Q: A lone histidine sits among the helical residues that form this site on chorismate mutase from Maribacter. What does a nanobody need to bind there?

Target: MQTEAVYSSDLTFNLEIWKRELKFHLSELDMFQKKLEEIAGREDNGQSSLDLENFQNRILIERDAIGKLLHRCRAKLGNLHSADHYKNIDGQVQYEKRPLYDDLKHYIKLHYDFKEDIMEFFLKWL

Starting nanobody: QVQLVETGGGLVQPGGSLRLSCTASGFTSSNSIVTWYRQAPGKQRELVAVILVVFDVTNYTDSVRGRFTISRDNTKNMVYLQMNSLKPEDTAVYYCNVNSGRSWGQGTQVTVSS

Here is the predicted structure of the unmutated complex.
Amino acid sequence: MQTEAVYSSDLTFNLEIWKRELKFHLSELDMFQKKLEEIAGREDNGQSSLDLENFQNRILIERDAIGKLLHRCRAKLGNLHSADHYKNIDGQVQYEKRPLYDDLKHYIKLHYDFKEDIMEFFLKWL
Amino acid sequence: QVQLVETGGGLVQPGGSLRLSCTASGFTSSNSIVTWYRQAPGKQRELVAVILVVFDVTNYTDSVRGRFTISRDNTKNMVYLQMNSLKPEDTAVYYCNVNSGRSWGQGTQVTVSS
Repeated sequence: MQTEAVYSSDLTFNLEIWKRELKFHLSELDMFQKKLEEIAGREDNGQSSLDLENFQNRILIERDAIGKLLHRCRAKLGNLHSADHYKNIDGQVQYEKRPLYDDLKHYIKLHYDFKEDIMEFFLKWL
Repeated sequence: QVQLVETGGGLVQPGGSLRLSCTASGFTSSNSIVTWYRQAPGKQRELVAVILVVFDVTNYTDSVRGRFTISRDNTKNMVYLQMNSLKPEDTAVYYCNVNSGRSWGQGTQVTVSS
């Protein structure tokens, strides 16, 4: 297990920014879901039913992934709060950074690819 | 362009098992979503199982939940569909798909009959 010495305030700042990004992506998924439901209600679209199922499935998967990432961010923040009670505020703490950061980076790329796909699908309905 | 090859299909008796494999050029270990679909004769293609490898997130259509398991070998660019307790209604051509690809391979035939 590799850890790095970092300032508690810097780690808190980064984790809070990531939480904000993840919550914003949840709101985007809500908007996409509502539009997919609107499109699914139209009678003229038998050929797009697999696309609709695929996009709805992708939204379900991304919500689950975001939930797991949010949980991990909150757990790290909770650990920082507990450590601060034993040490001076904004002291350095040992932090295993790479697994969570790597997963956050991978999620962001996955979300961006999804947005391109679903927005292109929405254009077909103009 | 991702090219997809499905293997592992065959003829099996009800209650039997098969393991399907999906191999794709251009897999990355970091951000792949792999979805298995199936299409029975005269029916529309339907979703069977999906995996987002990085987060260990899976989902299944209700008719296969508990019987099928989607997984990936972390050391290879392969995704598997383990199919247990097979039923005649599972008879179909099975396809895998990676990420935003709209291209389909030839699929692999699974036939469940006594």

A: Every structure and binding change here is a model's prediction rather than a measurement. Residues are numbered sequentially along each chain, not by an antibody scheme. Each trial mutates the working design, meaning the best nanobody so far.

Q: What does L52V+N59I, in CDR2, do?

A: It is predicted to weaken binding. Neither this variant nor the start can be placed reliably on the target, so contacts offer no explanation.

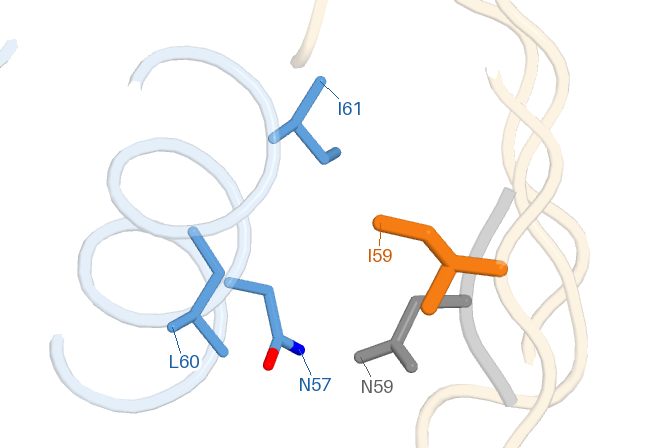
N59I near target Asn57, Leu60 and Ile61, with the old side chain gray, the new one orange and target residues blue. Each close-up shows one of several predicted models, with close polar atoms joined by dashes; the text counts only contacts that most of the models share.

Q: And V50Q+F55Y, in the same loop?

A: A predicted loss. Both mutations add polarity, but the binding geometry remains too uncertain to say whether that matters.

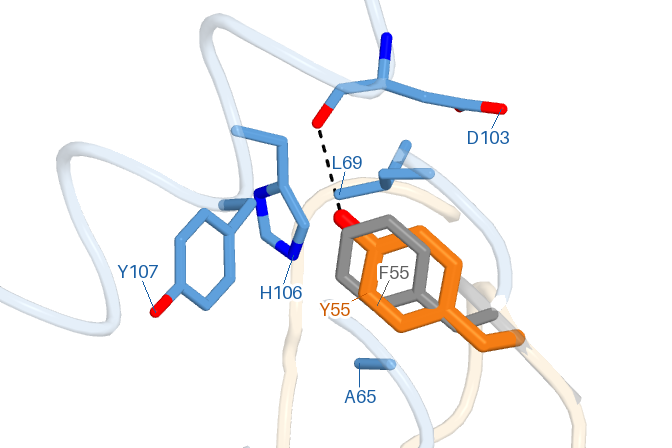
F55Y near target Ala65, Leu69, Asp103 and Tyr107.

Q: How about S30A+N59Y+N99I, one mutation in each CDR?

A: This is also predicted to weaken binding. Three small polar side chains become more hydrophobic, with no dependable complex to interpret. The start remains the working design.

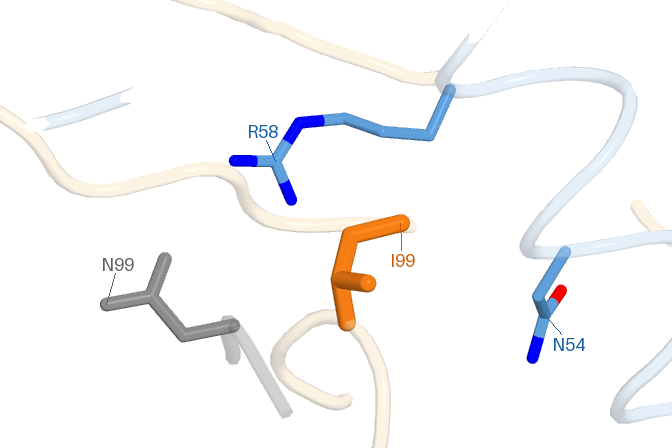
N99I near target Asn54 and Arg58, with the old binder overlaid on the new pose.

Q: What comes of I33V+L52M, in CDR1 and CDR2?

A: A large predicted gain, making this the working design. The nanobody now has a defined placement: Val33 rests against target Arg58, and Met52 against target Ile61 and Leu110. A smaller valine and a flexible methionine may fit the helices more easily, though their contributions cannot be separated.

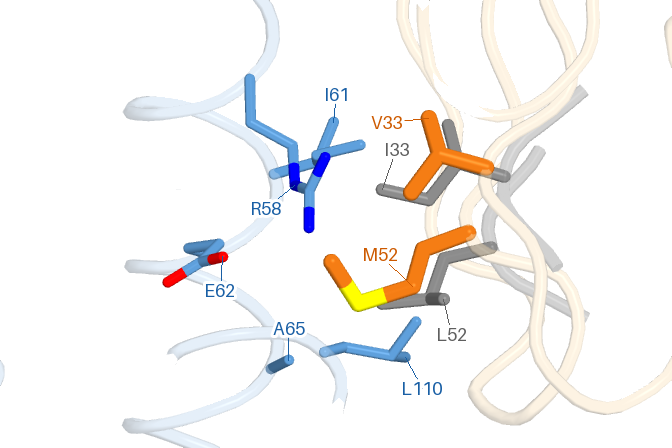
I33V+L52M near target Arg58, Ile61 and Leu110.

Q: What about N31D+M52L+V54F?

A: Binding is predicted to weaken. In CDR1, Asp31 loses the asparagine's faint contact with target His106 and Leu110. In CDR2, Leu52 still meets target Ile61 and Leu110, and Phe54 meets target His106 as valine does. Such similar contacts explain little.

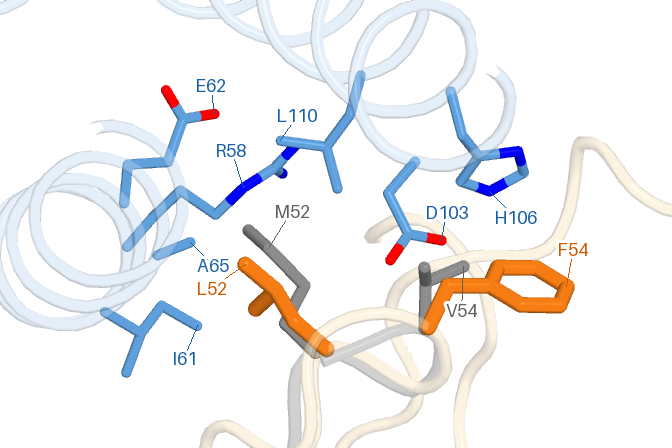
M52L+V54F near target Ile61, His106 and Leu110.

Q: And N31G+V54F?

A: Predicted binding is essentially unchanged, so the working design stays. Gly31 gives up the same faint contacts, and Phe54 again lies against target His106. This suggests that the previous loss owes more to Asp31 or Leu52 than to Phe54.

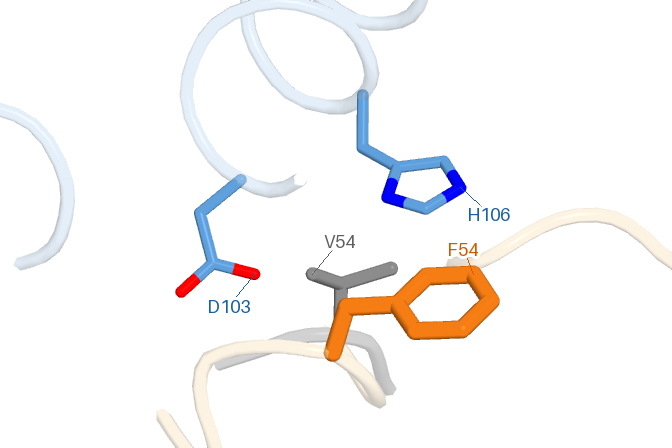
V54F near target Asp103 and His106.

Q: How does M52L+V57I+R102D fare?

A: It brings a predicted loss. Leu52 keeps target Leu110 but loses Ile61. In CDR2, Val57 lies against target Ile61, Asp64, Ala65 and Lys68, whereas Ile57 misses the lysine. Reversing the charge at CDR3 position 102 removes a salt bridge to target Asp51, along with possible repulsion from target Lys124. Any of the lost contacts could matter.

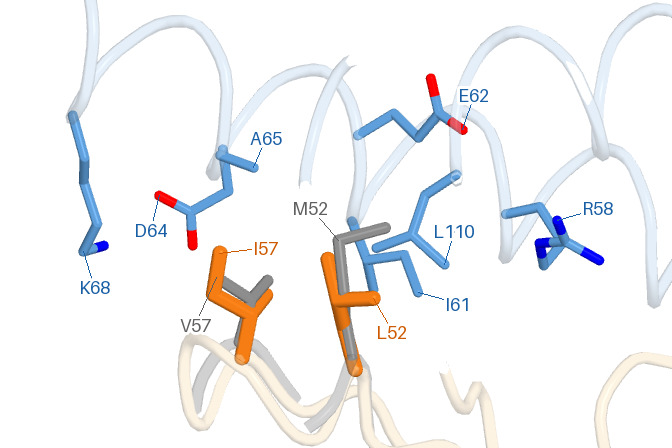
M52L+V57I near target Ile61, Asp64, Lys68 and Leu110.

Q: What happens with V33D+V57K+N59Y?

A: A large predicted loss, and the placement becomes unreliable. Charges replace two valines that pack against the target, while tyrosine replaces binder Asn59, which hydrogen-bonds to target Asn57. Having target Arg58 beside position 33 is not enough to make this aspartate-bearing combination work.

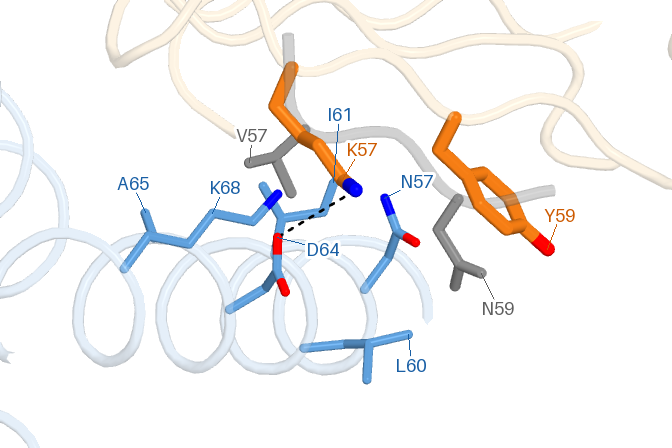
V57K+N59Y near target Asn57, Ile61, Asp64 and Lys68.

Q: And S32Y+M52Y?

A: Binding is predicted to weaken sharply, with no trustworthy complex. In the working design, Ser32 of CDR1 only grazes target Leu110, which Met52 also contacts. Two aromatic rings may overcrowd that spot.

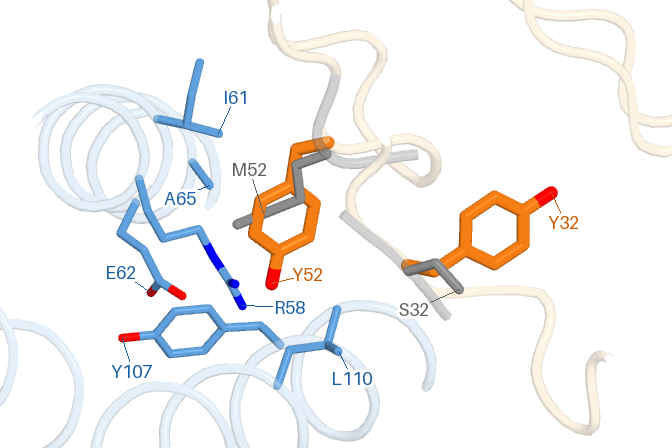
S32Y+M52Y near target Ile61, Tyr107 and Leu110.

Q: What does S32G+T58I change?

A: Predicted binding holds level, and neither mutation is kept. Gly32 brushes target Leu110 as serine does, while Ile58 in CDR2 loses the threonine's marginal contact with target Ile61. Both original side chains seem peripheral.

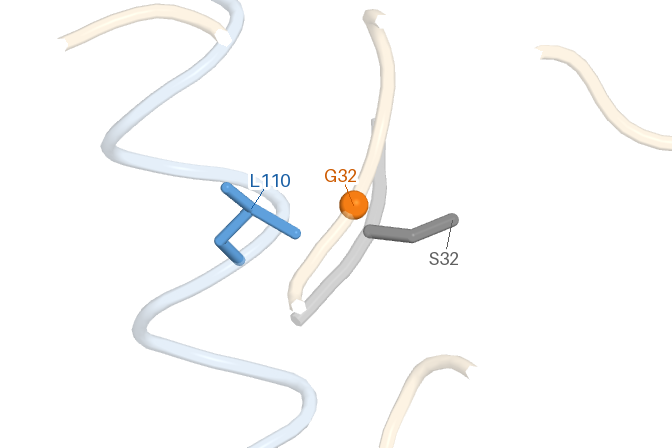
S32G near target Leu110.

Q: How about V33L+V57A?

A: The result is a predicted loss. Leu33 still meets target Arg58, but Ala57 retains only target Asp64, losing Ile61, Ala65 and Lys68. Alanine may be too short to cover that helix. A new backbone hydrogen bond from binder Asp56 to target Lys68, and packing of binder Asn59 against target Ile61, apparently do not compensate.

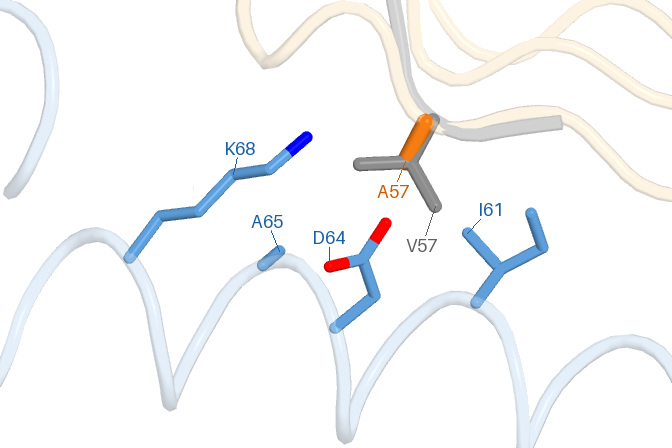
V57A near target Ile61, Asp64, Ala65 and Lys68.

Q: And V57D+S100Y?

A: This is predicted to weaken binding greatly, leaving the placement uncertain. Asp57 would put a negative charge beside target Asp64, where valine offers nonpolar packing. In CDR3, a bulky ring replaces Ser100, which only skims target Asn54. Either mutation could be disruptive.

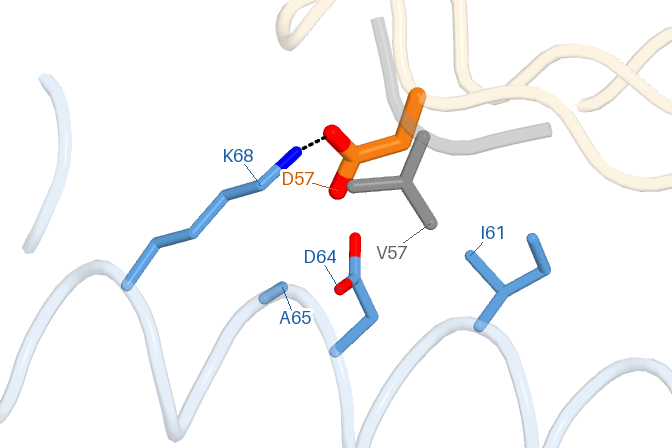
V57D near target Ile61, Asp64, Ala65 and Lys68.

Q: What follows from N31G+M52I+D56T?

A: A predicted loss. Ile52 keeps target Ile61 and meets Glu62 but loses Leu110, perhaps because a branched side chain lacks methionine's reach. The other changes affect only light contacts: Gly31 loses target His106, and Thr56 in CDR2 loses target Lys68.

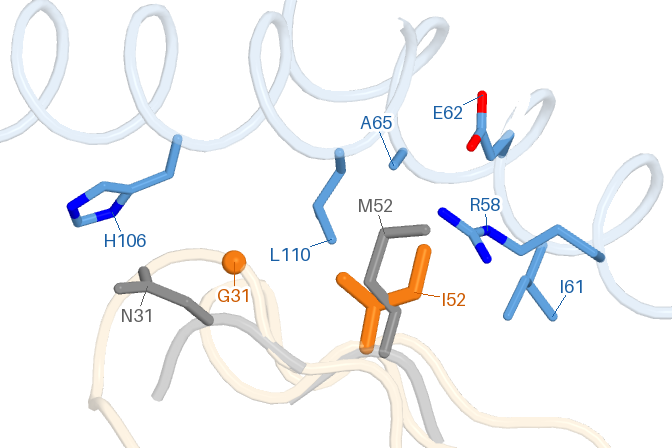
N31G+M52I near target Ile61, Glu62, His106 and Leu110.

Q: What about N31K+V57Y+S100N?

A: It is predicted to weaken binding. Tyr57 hydrogen-bonds to target Asp64 but loses Ala65; Asn100 hydrogen-bonds to target Arg58 and meets target Phe55 and Phe114; and Val33 reaches target Leu110. However, Lys31 approaches the like-charged target Lys109. In the binder's framework, Tyr37 loses its packing with target Leu50 and Asn54, and Leu47 with target Glu53. These costs may outweigh the new contacts.

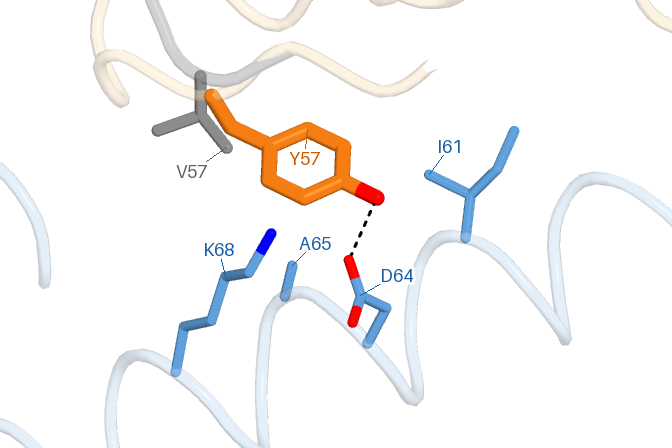
V57Y near target Ile61, Asp64 and Lys68, with the old binder overlaid on the new pose.

Q: And S29F+S30I, in CDR1?

A: This is predicted to strengthen binding greatly and becomes the working design. Neither serine has a lasting target contact, whereas Ile30 settles against target His106, as does binder Asn31. Covering the histidine ring plausibly helps. Phe29 makes no consistent contact, but an effect on loop shape cannot be excluded.

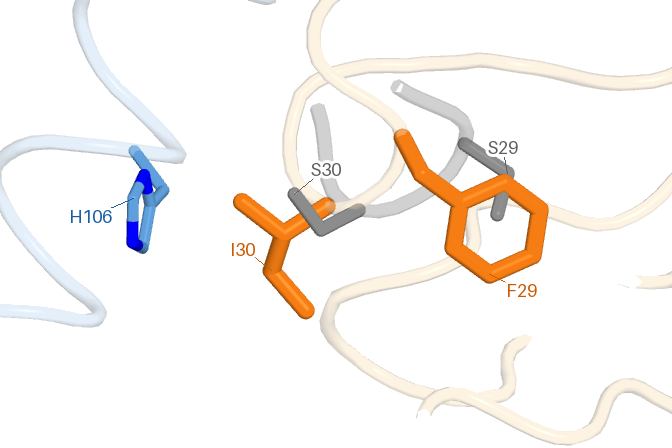
S29F+S30I near target His106.

Q: What does N31D+V33E+N59I do?

A: It gives a large predicted loss and no reliable placement. The mutations replace Asn31, now hydrogen-bonded to target His106, Val33, resting on target Arg58, and Asn59, hydrogen-bonded to target Asn57. Isoleucine's side chain cannot make that bond, and the two acids may be costly to bury.

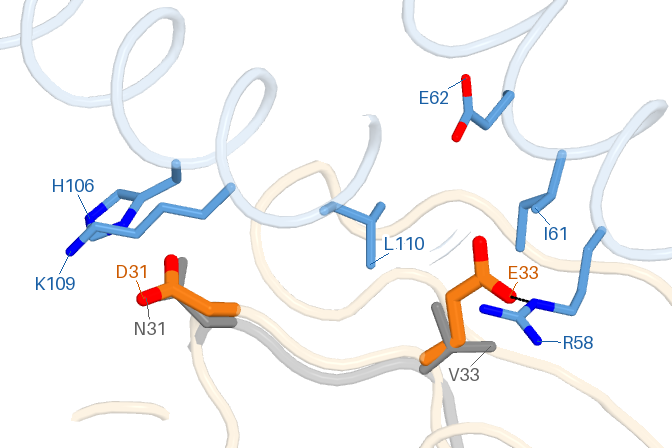
N31D+V33E near target Arg58, His106 and Leu110.

Q: How does S32G+S100Y turn out?

A: Binding is predicted to weaken substantially. Gly32 loses its slight contact with target Leu110. Tyr100 reaches further than serine, lying against target Asn54 and Arg58 and hydrogen-bonding to Asn57. Meanwhile, binder Val33 trades target Arg58 for Leu110, Met52 loses a contact with target Glu62, and binder Phe55 gains a backbone hydrogen bond to target Lys68. Since S32G appears in an earlier neutral pair, the tyrosine is the likelier cause, perhaps by shifting the interface.

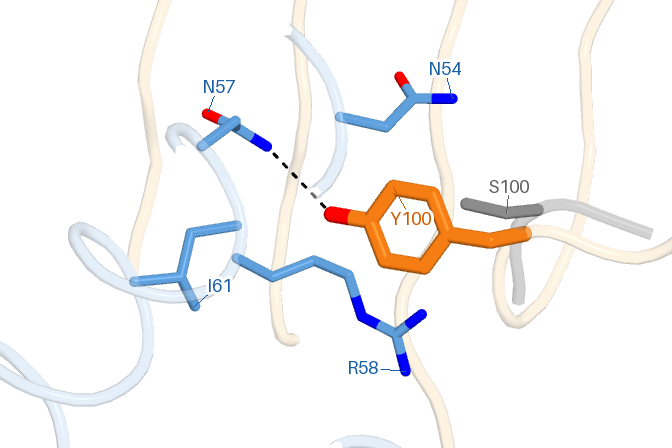
S100Y near target Asn54, Asn57, Arg58 and Ile61.

Q: And V54F+F55I+S100T?

A: A predicted gain, and the mutations are kept. Where Val54 meets only target His106, Phe54 also covers Asp103, Tyr107 and Leu110. Next to it in CDR2, Ile55 gives up target Asp103 and Tyr107, keeps Ala65 and Leu69, and adds Lys68. Thr100 loses the light touch on target Asn54. Binder Asn31 and Val33 both gain target Leu110, though Asn31 loses its hydrogen bond to His106. Earlier trials with V54F show no gain, so its ring may need a smaller neighbour or the altered CDR1, but no trial isolates this.

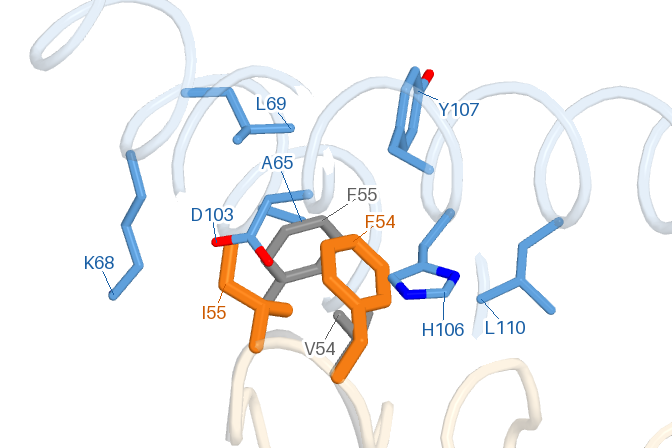
V54F+F55I near target Lys68, Leu69, His106 and Tyr107.

Q: Which design is best overall?

A: The current working design, S29F+S30I+I33V+L52M+V54F+F55I+S100T, with a large predicted gain over the start and a confidently modelled interface.

Final nanobody: QVQLVETGGGLVQPGGSLRLSCTASGFTFINSVVTWYRQAPGKQRELVAVIMVFIDVTNYTDSVRGRFTISRDNTKNMVYLQMNSLKPEDTAVYYCNVNTGRSWGQGTQVTVSS

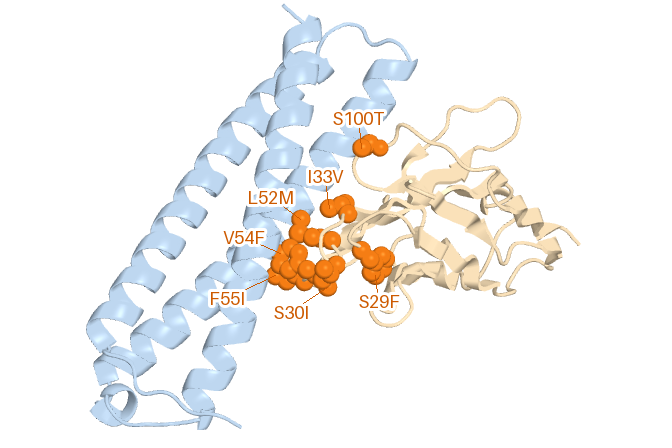
The whole final complex, with the target pale blue, the binder pale orange and side chains that differ from the start as orange spheres.

Q: So what does this target want from a binder?

A: The predictions favor closely fitted nonpolar side chains along its helices. Binder Val50, Met52 and Val57 surround target Ile61, with the flexible methionine also reaching Leu110. Compact Val33 spans target Arg58 and Leu110. Binder Ile30, Asn31 and aromatic Phe54 cover target His106, while aliphatic Ile55 meets target Ala65, Lys68 and Leu69. Framework Tyr37 and Leu47 pack around target Asn54, and hydrogen bonds join Tyr37 to that residue and binder Asn59 to target Asn57.

Because the mutations come in groups, what to avoid is less certain. The predictions disfavor combinations that put charge at binder positions 33 or 57, put tyrosine at 100, or replace Met52, Val57 or Asn59. They also suggest that extra hydrogen bonds are a poor trade when existing packing is lost.